Mutations in a minibinder designed against ribosome-binding factor A

The target is ribosome-binding factor A from Thermodesulfobacteriota.

Target sequence: MDYEIFEGLLSRQPAFSRSERVADLLKEEVARMLLSEVKDPRVQGLVTVISVKVTKDLRHANFSVSVIGGLKEERAAIKGLDKASGFIRRSLGKRLRMRRIPELHFRLDETLKAQEKIEGLLRKIHEEG

Starting binder sequence: SIKKQIKKAEFHLKYFIKKKIRLANAIKKAKGKDRKEIIKIYNKVKKEIKFLRGILVDLRAQQ

Predicted complex (target, then binder):
């Protein structure tokens, strides 16, 4: 099989929407930037990107993040990410071959907060049982 | 520096591995709807661990 034909077949991505492909790309690039380029101490070394959802029109990217620390650190991290969003978006424009980088929105990952609630419930069950 | 980035990624990876272990133990004890919710979180944590390991492979290759 010709190498070019084989590469063409591999470049056709089955079964994914463009918004899902963009979300995966943004998760990887922003996760790397949080390790290297974002210097705000409220964010640096404390924030992990958990998931990204991109709207179908590719105009908005909703980032769910995990923050190491308590409520105070969580609030400060979201403020730091919001302040850095313009910088992050501009840096993404330099790294990616996209006509338009979505607007970036940051929020805490509620699934991981639910995990703490569930652990509390299981602690109660253990004590009762 | 690359060394600092590796340390940050390793710190996050250790954090999620600890969560994974605690969630696995919670799954053993949980029942019904609570168990299903914990399994969803566990799977999300597994995905994040896999992602962070991929990041570490790439960072270590750059050293």
């Amino acid at each position: 099989m010709d190498y070019e034909i084989f590469e063409g077949l591999l470049s056709r991505q089955p079964a994914f929407s463009r918004s899902e492909r963009v979300a995966d790309l943004l998760k990887e690039e922003v996760a790397r930037m949080l390790l290297s380029e974002v210097k705000d101490p409220r964010v640096q070394g404390l924030v992990t990107v958990i998931s990204v959802k991109v709207t179908k029109d590719l105009r908005h990217a909703n980032f769910s993040v995990s923050v190491i620390g308590g409520l105070k650190e969580e609030r400060a991290a979201i403020k730091g990410l919001d302040k850095a969003s313009g910088f992050i978006r501009r840096s993404l424009g330099k790294r990616l071959r996209m006509r338009r980088i979505p607007e970036l929105h940051f929020r805490l990952d509620e699934t991981l907060k639910a995990q703490e609630k569930i652990e509390g419930l299981l602690r109660k069950i253990h004590e009762e049982g | 520096s690359i060394k600092k980035q590796i340390k940050k990624a390793e710190f996050h990876l250790k954090y999620f591995i600890k969560k994974k272990i605690r969630l696995a133990n919670a799954i053993k004890k949980a029942k019904g709807k609570d168990r299903k919710e914990i399994i969803k979180i566990y799977n999300k944590v597994k995905k994040e661990i896999k992602f962070l390991r991929g990041i570490l492979v790439d960072l270590r290759a750059q050293q």

All structures and binding effects described here are computed, and none has been measured.

For binding to the target, K29R is predicted to be inconsequential. In the binder's first helix, K29 only grazes target H126, whereas arginine rests against target I125. Binder I41 loses contact with target Q115. The starting design remains the current lead.

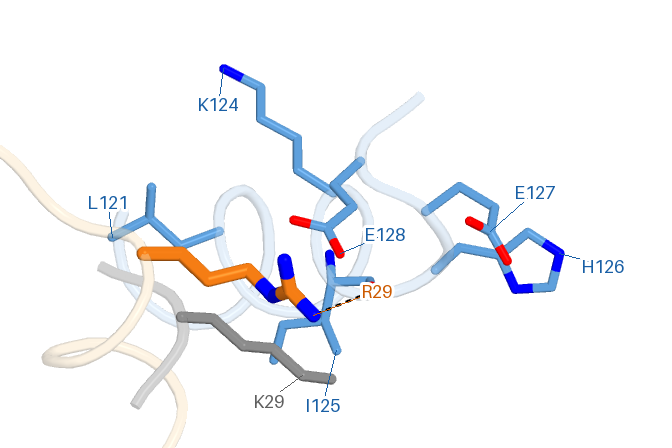
K29R near target I125 and H126, with the old side chain gray, the new one orange and target residues blue. These views use one predicted model apiece and draw its polar contacts as dashes; the text goes by what most predictions agree on, which may be fewer bonds.

Taken together, F11M and I41Q appear to strongly disfavor predicted binding. In the current lead, F11 on the first helix meets target I68, and I41 on the second meets target T111 and Q115. The variant has no reliable modelled placement, and neither mutation can be blamed individually. Both are discarded.

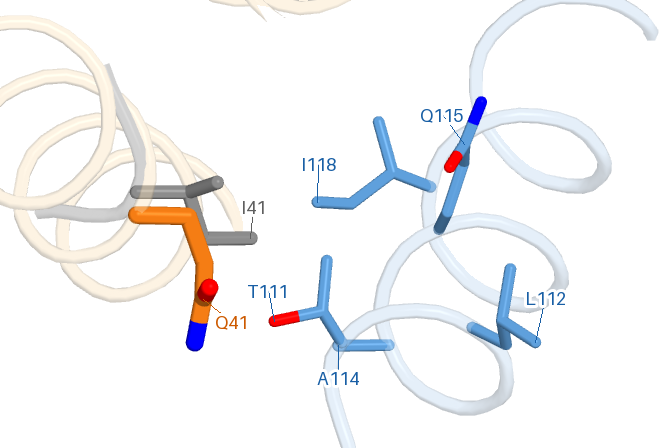
I41Q beside target T111, A114 and Q115.

With A26I and E37F introduced, the predicted affinity rises. A26 and E37 scarcely reach target L122 and I118, respectively. Now I26 lies against target E119 and L122, and F37 covers target A114 and I118. Larger nonpolar side chains probably suit this hydrophobic helical face, although their contributions are not separated. This variant becomes the current lead.

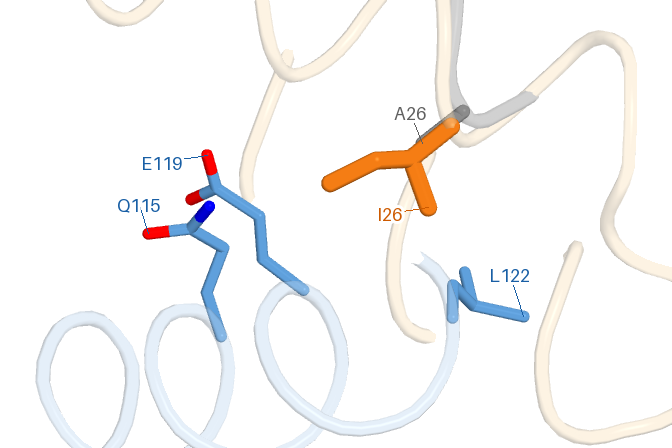
A26I beside target E119 and L122.

K8N is predicted to be very harmful to binding. K8, on the first helix, hydrogen-bonds to the backbone of target L35 and contacts both L35 and Q44, whereas the shorter asparagine reaches only target G45. Lysine's length may help it span this site, and it is retained.

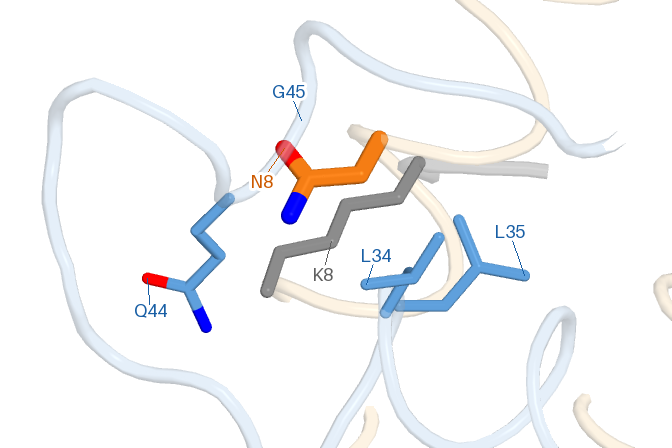
K8N among target L35, Q44 and G45.

On its own, L59P appears to strongly disfavor binding in the model. L59, late in the second helix, only brushes target L35, yet the variant cannot be placed with confidence. Proline lacks a backbone amide hydrogen and probably disturbs the helix. The current lead stands.

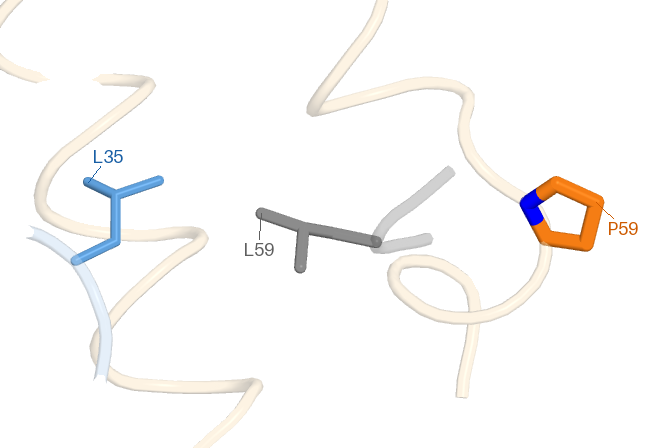
L59P near target L35, with the variant superimposed on the earlier design's pose.

With K19A introduced, the predicted affinity falls sharply. From the first helix, K19 forms a hydrogen bond with target Q115 and a salt bridge with target E116. Alanine can make neither, which plausibly explains why no dependable complex emerges. K19 is kept.

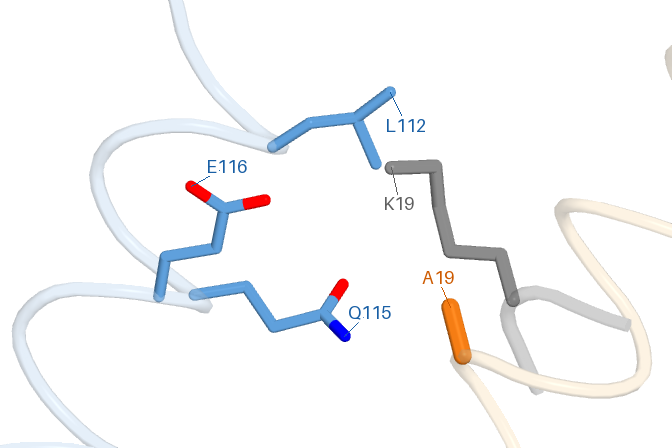
K19A opposite target L112, Q115 and E116.

For binding to the target, K44I is predicted to be harmful. K44, on the second helix, lies against target I50 and pairs with target D109. Isoleucine only skims target I50 and T111, apparently giving up the salt bridge with little packing in return. It is not adopted.

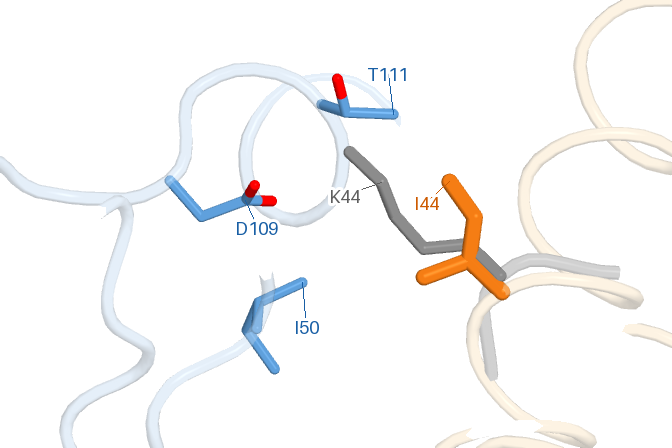
K44I among target I50, D109 and T111.

Taken alone, F37L appears binding-neutral in the prediction. Leucine keeps the contact with target I118 but loses that with A114, suggesting that an aromatic ring is not essential here. The current lead keeps F37.

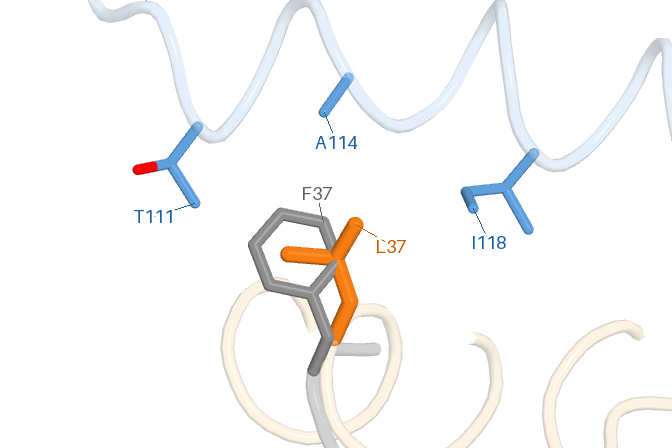
F37L beside target A114 and I118.

With L59M introduced, the predicted affinity falls. Methionine sits more closely against target L35 than leucine does, while binder K44 loses contact with target I50. These changes do not clearly explain the decline, and L59 stays.

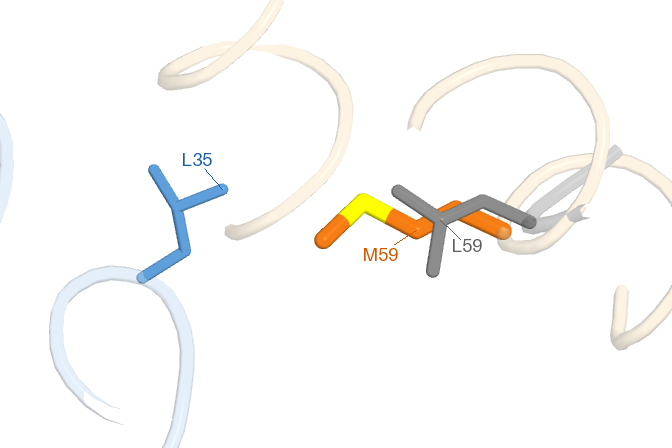
L59M next to target L35.

For binding to the target, H12Q is predicted to be beneficial. H12, on the first helix, contacts target L46 and V47 and hydrogen-bonds to T48. Glutamine instead lies against target G45 and hydrogen-bonds to the backbone of G45 and V47. Its flexible amide, both donor and acceptor, seems well matched to this exposed backbone. Binder K8 also shifts its hydrogen bond from target L35 to Q44. The variant becomes the current lead.

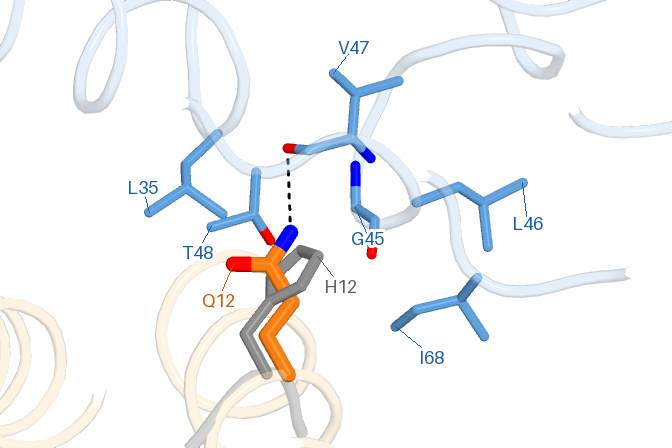
H12Q alongside target G45, L46, V47 and T48.

By itself, E48D appears to strongly disfavor predicted binding. E48, on the second helix, pairs with target K27 and rests on target T48 and I50. Aspartate preserves the charge, yet gives no trustworthy complex. Its shorter side chain may hold that charge awkwardly near the target strand, though this is uncertain. It is rejected.

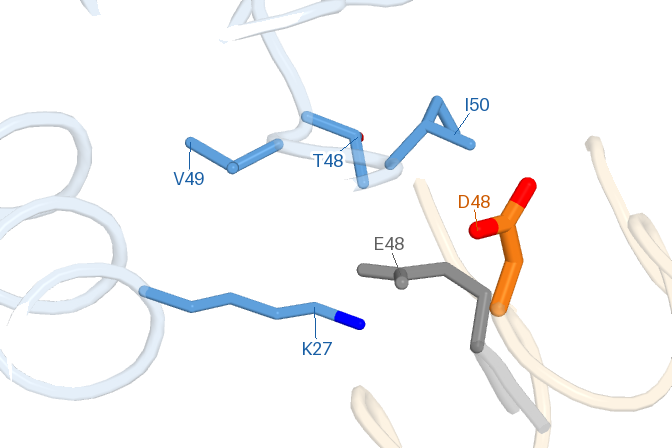
E48D facing target K27, T48 and I50.

With F11M and Y15N introduced, the predicted affinity drops steeply. Both original rings lie against target I68, whereas M11 makes no consistent contact and N15 scarcely reaches it. The hydrogen bonds from binder K8 to target Q44 and from binder Q12 to target G45 also disappear. Aromatic cover of I68 may steady this region, but neither mutation is tested alone. Both are dropped.

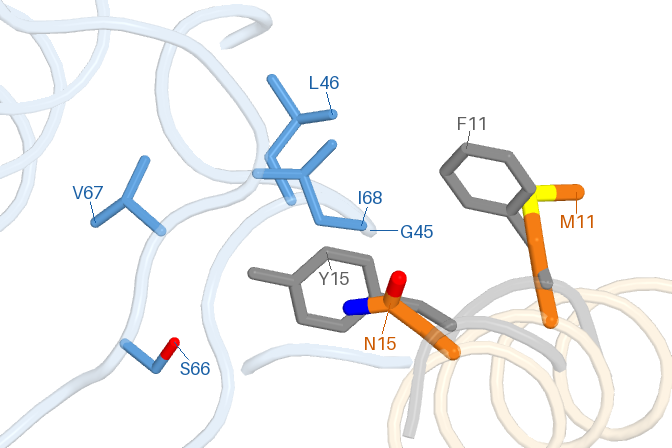
F11M and Y15N near target S66, V67 and I68.

I41A is predicted to benefit binding. Alanine keeps isoleucine's contact with target Q115 and gives up that with T111. Binder F37 now reaches both, and binder I38 reaches Q115, although binder I26 leaves target L122. The smaller side chain may let its neighbors settle closer to the target helix. This variant becomes the current lead.

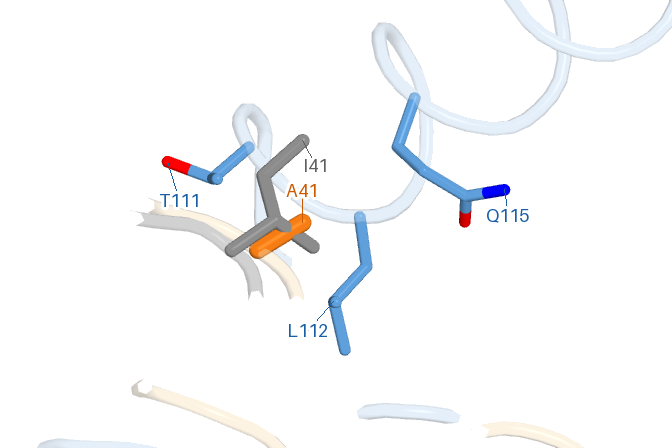
I41A beside target T111 and Q115.

Taken on its own in this newer background, K8N again appears to strongly disfavor predicted binding. Here lysine and asparagine both hydrogen-bond to the target L35 backbone, so that bond alone cannot explain the difference. Asparagine contacts target L35 and G45 but again misses Q44, and binder Q5, I38 and I55 lose contact with target S36, Q115 and R32, respectively. Reach may be what matters, and K8 stays.

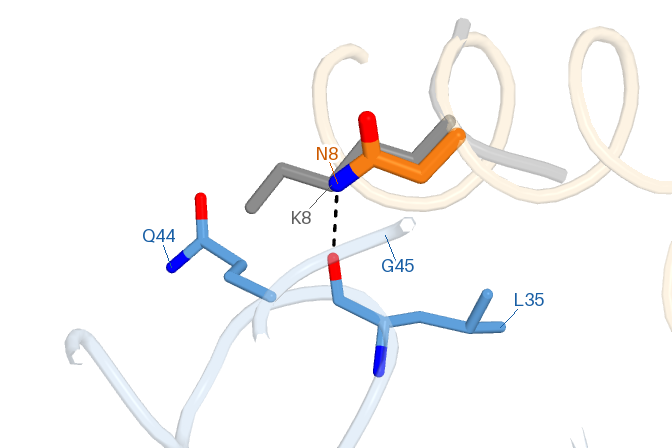
K8N between target L35, Q44 and G45.

With K19R and E48F introduced, the predicted affinity falls markedly. R19 contacts target L112 and hydrogen-bonds to its backbone, abandoning lysine's partners Q115 and E116. F48 still touches target T48 but loses I50 and the salt bridge to K27, and binder F51 also leaves K27. Either mutation could be responsible, and neither is kept.

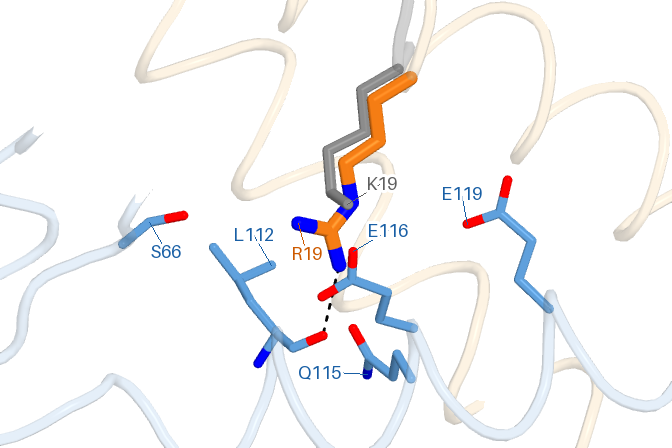
K19R near target L112, Q115 and E116.

For binding to the target, K8T with Y15L is predicted to be very harmful. The pair replaces the lysine that spans target L35, Q44 and G45 and a ring that covers target I68. No credible complex results, so the two effects cannot be distinguished. The current lead is unchanged.

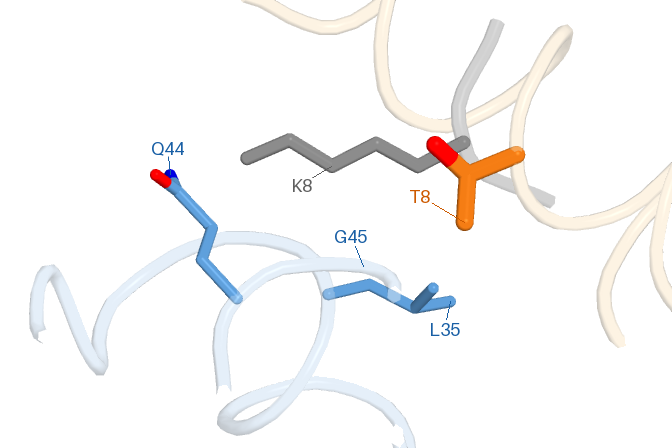
K8T near target L35, Q44 and G45.

Taken together, A30I and E48G appear to favor predicted binding. In the loop between the binder's helices, I30 rests on target L122, which alanine only grazed. G48 gives up glutamate's contacts with target K27, T48 and I50, while binder L52 now touches T48 and binder Q12 hydrogen-bonds to it. The K27 salt bridge is thus dispensable in this variant. Glycine may leave room for closer approach where aspartate and phenylalanine would not, but the gain cannot be assigned to either mutation. Both are carried forward.

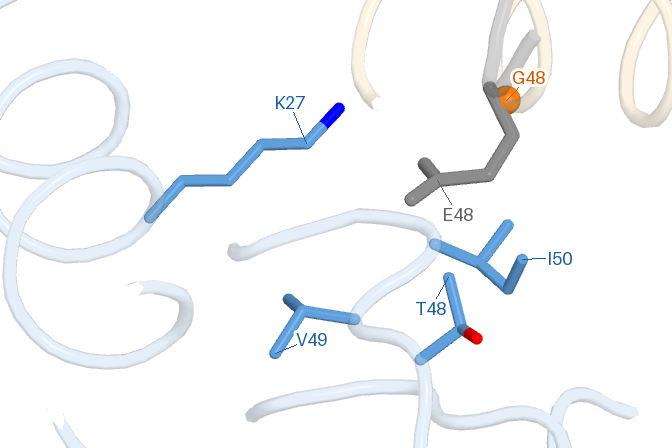
E48G opposite target K27, T48 and I50.

The best design overall carries H12Q, A26I, A30I, E37F, I41A and E48G. It is predicted to bind far better than the starting design, with a confidently modelled interface.

Final binder sequence: SIKKQIKKAEFQLKYFIKKKIRLANIIKKIKGKDRKFIIKAYNKVKKGIKFLRGILVDLRAQQ

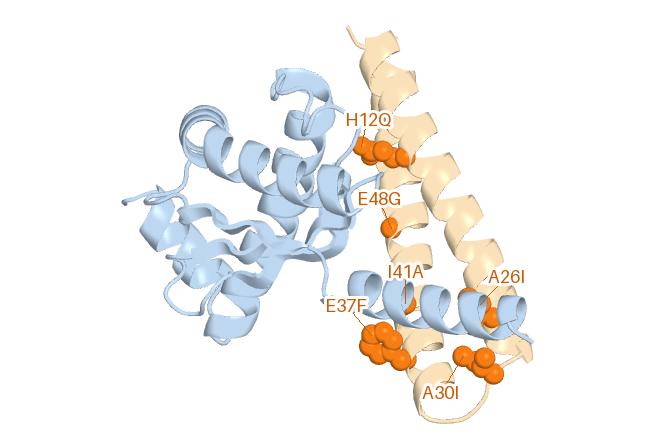
The final complex, with the target pale blue, the binder pale orange and side chains that differ from the start shown as orange spheres.

Against this target, the predictions favor lysines at binder position 8, reaching target L35 and Q44, at 19, meeting target Q115 and E116, and at 44, pairing with target D109. They favor glutamine at 12 for the backbone of target G45 and V47. The target helix bearing A114, I118 and L122 appears to suit sizeable nonpolar side chains at binder positions 26, 30 and 37, with a small one at 41. Evidence for 26 and 30, for glycine at 48 and for aromatic rings at 11 and 15 over target I68 comes only from paired mutations. Binder F16 and F51 also pack in the modelled interface, and R22 and D58 form salt bridges, but none is tested. The predictions disfavor shortening the three lysines, placing aspartate at 48, removing both rings from target I68, and replacing L59 with proline or methionine.